Mutational analysis of a nanobody against the transcriptional repressor SdpR

Target, bacterial SdpR: MDVIGALAEPARRRIAEVLLTGDASVGDLVDALRMSQPAVSKHLRVLRDAGVVTVRAHAQQRIYHLEAGPFRQLDAWLTPYRRLWSRHRDALGEHLLEEEP

Starting nanobody (VHH): EVQLVESGGGVVQPGGSLRLSCAASGFKLRFYNLYWYRQAAGIERELIASITFNGTTKYVDSVKGRFTISRDNSENTMYLQMNSLRAEDTGLYYCAAGSAYPDSGSSDGDYQYWGQGTLVTVSS

Backbone model:
């Protein structure tokens, strides 16, 4: 799946985390990530080609949006693997929780 | 012009409450981790509360349960709700904004913006 390759790079995961809080321009992402504009634009191209983000024009800016579909596909892909720790976890009980902010 | 401006400080009785505001102009707060510091007379400035760009909060033990940090990105403002105030809470309160992803090679001074401070006095 294209989403796994697109999110393999830490910088692209950071872009996704910022876009999860709302749409952003390239300039917004440069500020938030302290990365050069060429680097941000290159990462956005990889994310867009994988369908992880879309872009729209607004005034004279390009505004990027995080798409839910690739993440639903990733979640579905994980479903059969959850059996590995759900079955093994039963011996330890259900009190081992992972909390993600 | 780019700035952070604190407001809401004042004189309050022990056990009372105050709500501090930190308003930004010239930049968007939503892309920053945000911080409240306080400084009592003759003491170094201490971090007391933080909130990340995606909403995770942390507090020092001395204020945990009494103070609540929050952000309103649509108003470009951060808040500190201070309840059950004590005399030792007296001091200047500063807001700061820093990188969403601070580098491990950057010092603790990697905050891009600081406010001027608002005075809180807790006195009988």
């Amino acid at each position: 799946m294209d989403v796994i390759g697109a999110l393999a790079e830490p910088a692209r995961r950071r872009i996704a985390e910022v876009l999860l809080t709302g749409d952003a321009s390239v300039g917004d992402l440069v500020d938030a990530l302290r990365m050069s504009q060429p680097a941000v634009s290159k990462h956005l191209r990889v994310l867009r080609d994988a369908g992880v983000v879309t872009v729209r024009a607004h005034a004279q800016q390009r505004i990027y949006h995080l798409e839910a579909g690739p993440f639903r596909q990733l979640d579905a892909w994980l479903t059969p693997y959850r059996r590995l720790w759900s079955r093994h976890r039963d011996a330890l009980g259900e009190h081992l929780l992972e909390e993600e902010p | 012009e780019v700035q952070l401006v604190e407001s809401g400080g004042g004189v309050v009785q022990p056990g009372g409450s105050l709500r501090l505001s930190c308003a930004a102009s010239g930049f968007k707060l939503r892309f920053y981790n945000l911080y409240w510091y306080r400084q009592a007379a003759g003491i170094e400035r201490e971090l007391i509360a933080s909130i990340t760009f995606n909403g995770t909060t942390k507090y020092v033990d001395s204020v945990k349960g009494r103070f609540t940090i929050s952000r309103d990105n649509s108003e470009n403002t951060m808040y500190l709700q201070m309840n059950s105030l004590r005399a030792e809470d007296t001091g200047l309160y500063y807001c700061a904004a820093g990188s969403a992803y601070p580098d491990s090679g950057s010092s603790d001074g990697d905050y891009q913006y600081w406010g001027q401070g608002t005075l809180v006095t807790v006195s009988s």

The site comprised helical target residues from Arg14 to Thr21 and from Asp28 to Leu33, the intervening Gly22–Ala24 loop, and the loop residue Arg34. The starting nanobody reached it with all three complementarity-determining regions (CDRs). Residues were numbered sequentially along each chain, not by an antibody scheme. All structures were predicted, and every effect on binding was computed from the modelled interface rather than measured.

1. The Ala100Met candidate was predicted to outperform the starting design. In CDR3, alanine had only grazed target Ala32, whereas methionine packed against Val18, Ala32 and Leu33. The longer, flexible side chain probably filled this hydrophobic patch better, although binder Ser99 lost its packing against target Arg34. This candidate became the working design.

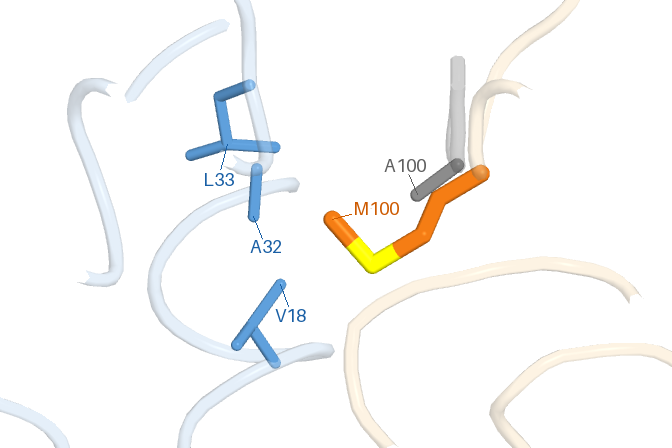
Ala100Met beside target Val18, Ala32 and Leu33, with the old side chain in gray, the new one in orange and target residues in blue. Dashes in these pictures mark polar contacts in a single prediction; the text follows the consensus of the predictions, so the two can differ.

2. With Gln112Arg, the complex was expected to be about as stable as before. The CDR3 glutamine had made marginal contact with target Arg34, and arginine brought a like charge close to it at no evident cost. The mutation was not retained.

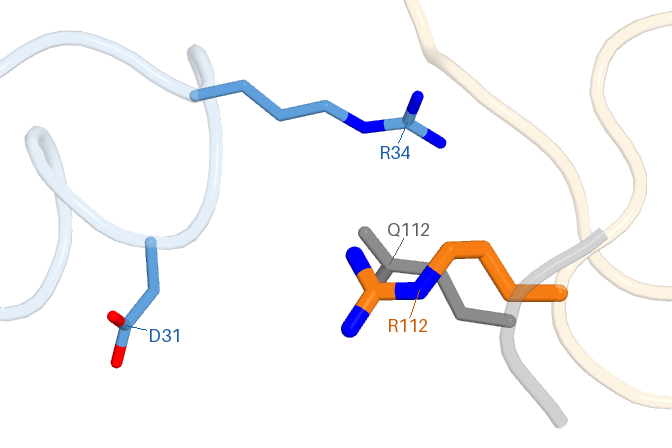
Gln112Arg with target Asp31 and Arg34.

3. According to the model, Tyr101Arg greatly decreased binding. The CDR3 tyrosine had packed against target Arg14 and Leu33 and hydrogen-bonded to Glu17; arginine held no consistent contact, and the nanobody shifted. Binder Phe53 gained packing against target Arg14, and binder Met100 a backbone-to-backbone hydrogen bond with target Ala32, but these evidently did not compensate.

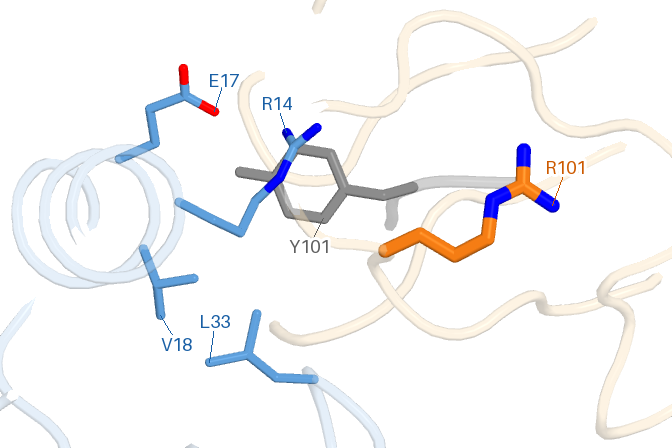
Tyr101Arg with target Arg14, Glu17, Val18 and Leu33.

4. Arg30Lys was predicted to fall far short of the working design. The CDR1 arginine had hydrogen-bonded to target Thr21 and the backbone of Gly22 and Asp23 while lying against Gly22. The lysine candidate could not be placed reliably, suggesting that positive charge alone could not replace the flat guanidinium group and its several hydrogen-bond donors.

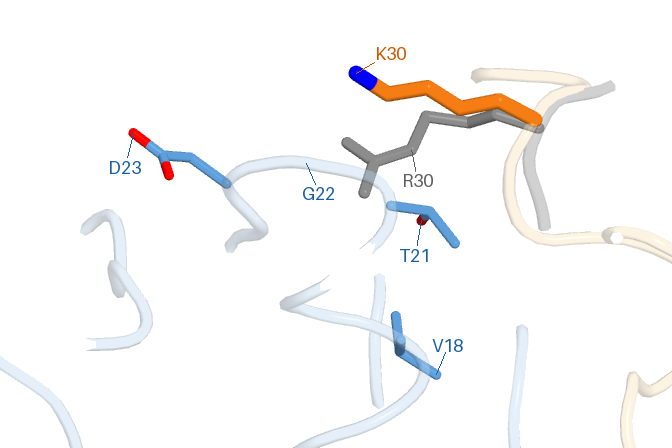
Arg30Lys with target Val18, Thr21, Gly22 and Asp23.

5. With Phe31Tyr, the complex was expected to be much less stable. The CDR1 phenylalanine had rested against target Val18, Asp28 and Ala32, and no dependable binding mode emerged for tyrosine. The added hydroxyl may have been hard to accommodate on this largely nonpolar surface.

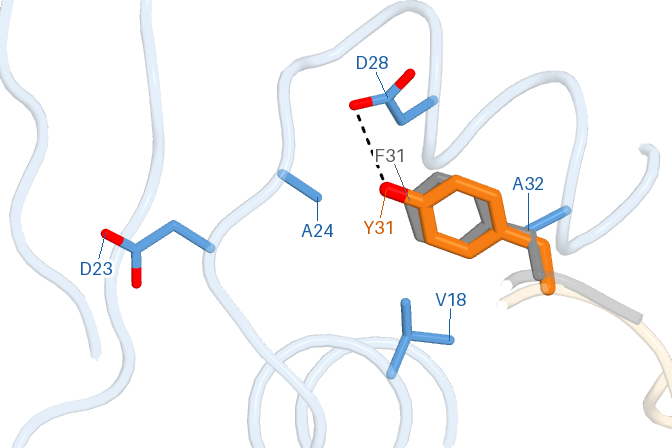
Phe31Tyr with target Val18, Ala24, Asp28 and Ala32.

6. In the model, Arg30Leu sharply reduced binding. The leucine side chain could supply none of arginine's hydrogen bonds to target Thr21 and the adjoining loop, a likely reason why the nanobody's placement became uncertain.

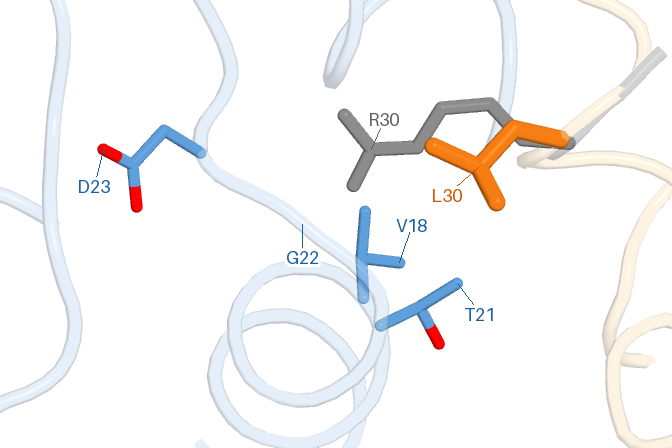
Arg30Leu with target Val18, Thr21, Gly22 and Asp23.

7. Met100Tyr was predicted to underperform the working design by a wide margin. Methionine had fitted against target Val18, Ala32 and Leu33, whereas the tyrosine candidate had no well-defined position on the target. A rigid, bulky ring presumably suited this patch less well than either a flexible chain or the small original alanine.

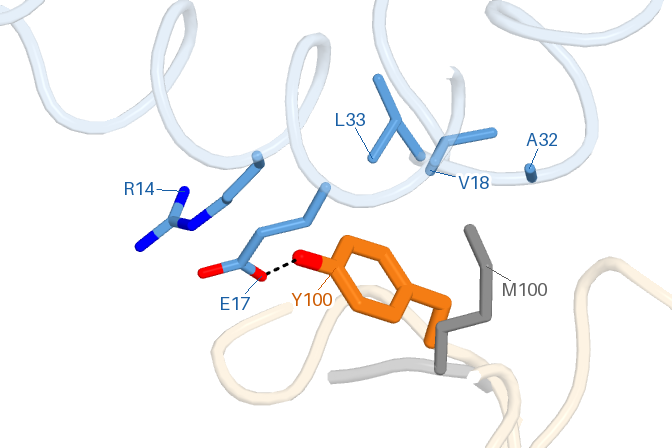
Met100Tyr with target Arg14, Glu17, Val18, Ala32 and Leu33.

8. With Asp110Trp, the complex was expected to be less stable. This CDR3 aspartate had formed a salt bridge with target Arg34 in the starting design but had no persistent contact in the working design. Tryptophan made none either, so the contacts did not explain the decline.

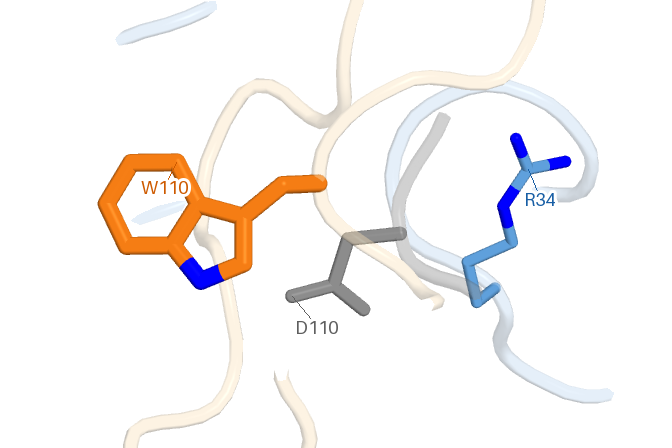
Asp110Trp with target Arg34.

9. Modelling indicated that Arg30Gln greatly weakened binding. Glutamine kept the hydrogen bond to target Thr21 but lost the contacts with Gly22 and Asp23, which pointed to the loop backbone as an important partner. Elsewhere, binder Phe53 and Met100 lost packing against target Val18 and Ala32, respectively, while binder Lys28 gained packing against target Asp28.

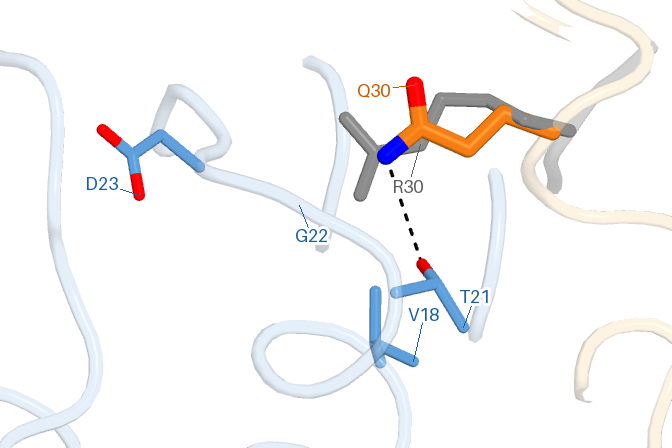
Arg30Gln with target Val18, Thr21, Gly22 and Asp23.

10. Arg30Asp ranked far below the working design in the predictions, and no reliable complex was obtained. Short and negatively charged, aspartate was probably unable to reproduce the hydrogen bonds that arginine had made to target Thr21, Gly22 and Asp23.

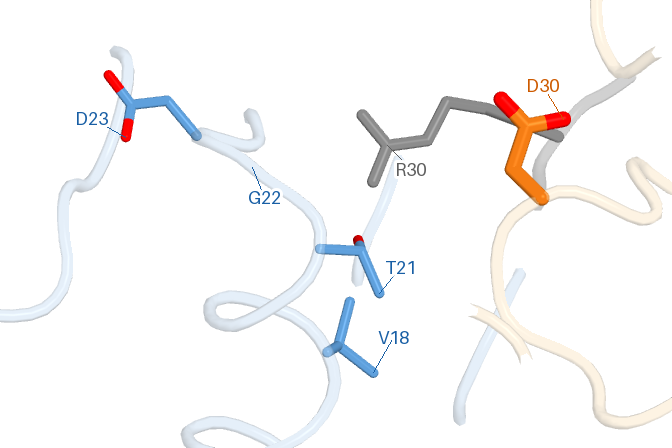
Arg30Asp with target Val18, Thr21, Gly22 and Asp23.

11. With Ser99Asn, the complex was expected to be more stable. In the working design, this CDR3 serine had only brushed target Arg34. Asparagine packed against it, plausibly because the larger amide added reach while remaining polar beside a charged partner. The mutation was carried forward with Ala100Met.

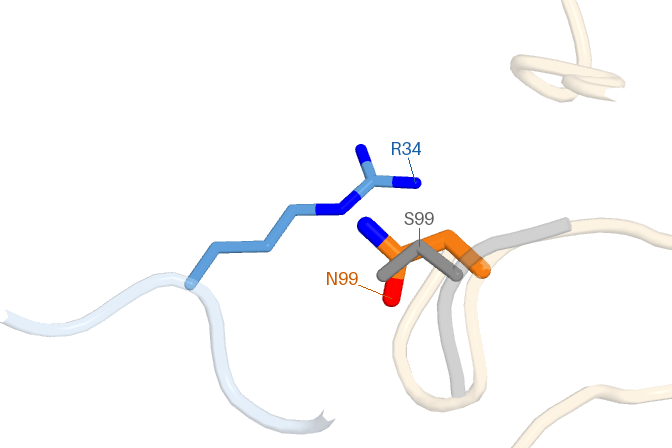
Ser99Asn with target Arg34.

12. According to the model, Phe31Ile severely reduced binding. Phenylalanine had covered target Val18, Asp28 and Ala32, but the isoleucine candidate could not be positioned with confidence. Hydrophobicity alone thus seemed insufficient; together with the tyrosine result, this suggested a need for a flat ring without a polar substituent.

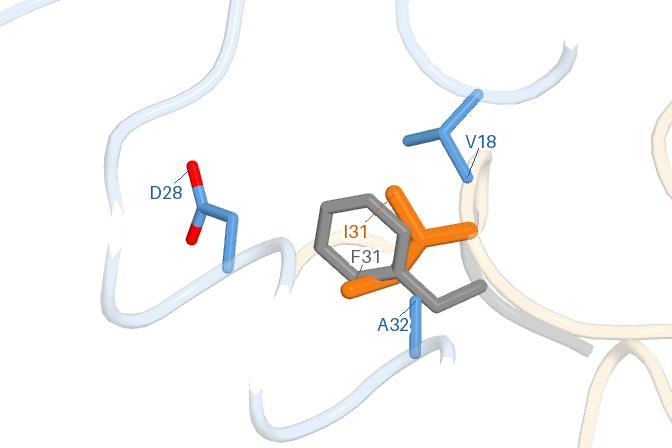
Phe31Ile with target Val18, Asp28 and Ala32.

13. Tyr101Glu was predicted to perform far worse than the working design, and its binding geometry was unresolved. The mutation removed the ring that had packed against target Arg14 and Leu33, and may have put a negative charge near Glu17, tyrosine's former hydrogen-bond partner. Since arginine had also fared poorly, loss of the phenol group was the likelier common cause.

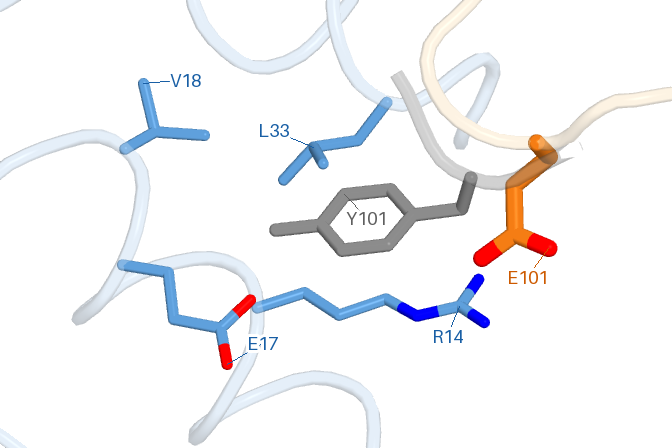
Tyr101Glu, overlaid on the earlier design's pose, with target Arg14, Glu17, Val18 and Leu33.

14. With Asn54Leu, a more stable complex was expected. The CDR2 asparagine had scarcely reached target Thr21, whereas leucine packed against Glu17, probably using the nonpolar stem of the glutamate side chain. The working design became Asn54Leu/Ser99Asn/Ala100Met.

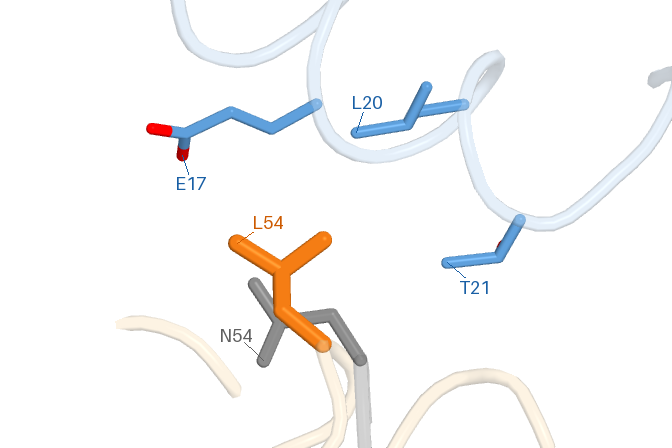
Asn54Leu with target Glu17, Leu20 and Thr21.

15. In the model, Phe53Tyr greatly decreased binding. The CDR2 phenylalanine had packed against target Glu17 and Val18. Tyrosine stayed against Glu17 and added a hydrogen bond to it, but lost the Val18 contact, and binder Leu54 no longer packed against Glu17. These losses apparently outweighed both the new bond and a regained salt bridge between binder Lys28 and target Asp28.

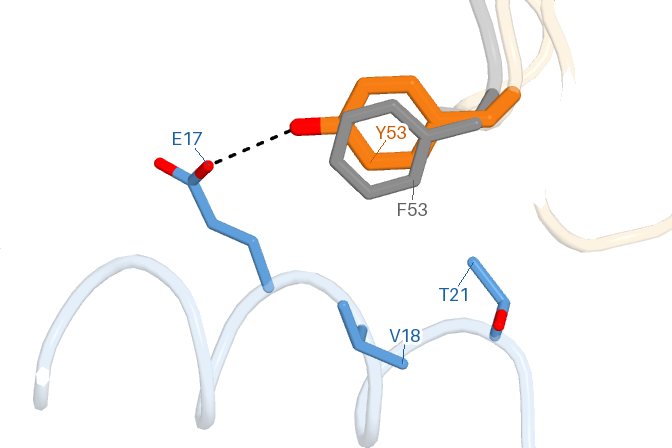
Phe53Tyr with target Glu17, Val18 and Thr21.

16. Gln112Leu was predicted to roughly match the working design. By this stage the glutamine hydrogen-bonded to target Arg34, and leucine replaced that bond with packing against the same residue, seemingly an even exchange. Glutamine was retained.

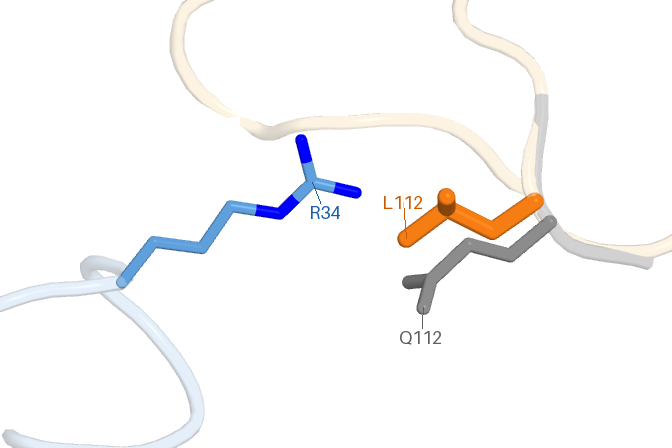
Gln112Leu with target Arg34.

The best design overall was Asn54Leu/Ser99Asn/Ala100Met. It ranked far above the starting nanobody in the predictions, and its interface was modelled with moderate confidence.

Final nanobody: EVQLVESGGGVVQPGGSLRLSCAASGFKLRFYNLYWYRQAAGIERELIASITFLGTTKYVDSVKGRFTISRDNSENTMYLQMNSLRAEDTGLYYCAAGNMYPDSGSSDGDYQYWGQGTLVTVSS

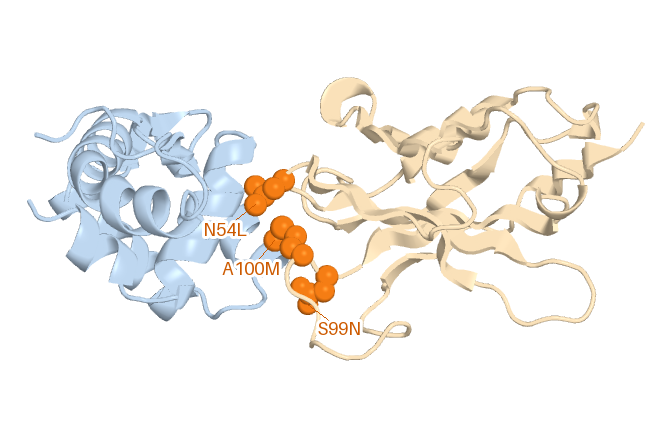
The final complex, with the target in pale blue, the nanobody in pale orange and the Asn54Leu/Ser99Asn/Ala100Met side chains as orange spheres.

Taken together, the predictions favored a binder that covered the hydrophobic surface around target Val18, Ala32 and Leu33 and made specific hydrogen bonds beside it. The nonpolar contact was best supplied by phenylalanines at binder positions 31 and 53 and a flexible methionine at 100, extended by a leucine at 54 against target Glu17. The main polar anchors were binder Arg30, which engaged target Thr21 and the Gly22–Asp23 backbone, and binder Tyr101, which combined ring packing with a hydrogen bond to target Glu17.

Preferences near target Arg34 were less clear-cut. Asparagine was favored over serine at binder position 99, although its packing did not persist in the final model, and aspartate over tryptophan at 110, while position 112 accepted glutamine, arginine or leucine. The predictions argued against every tested replacement of Arg30, even lysine, and against either charge at 101, a branched aliphatic side chain at 31, and tyrosine at the nonpolar positions 31, 53 and 100.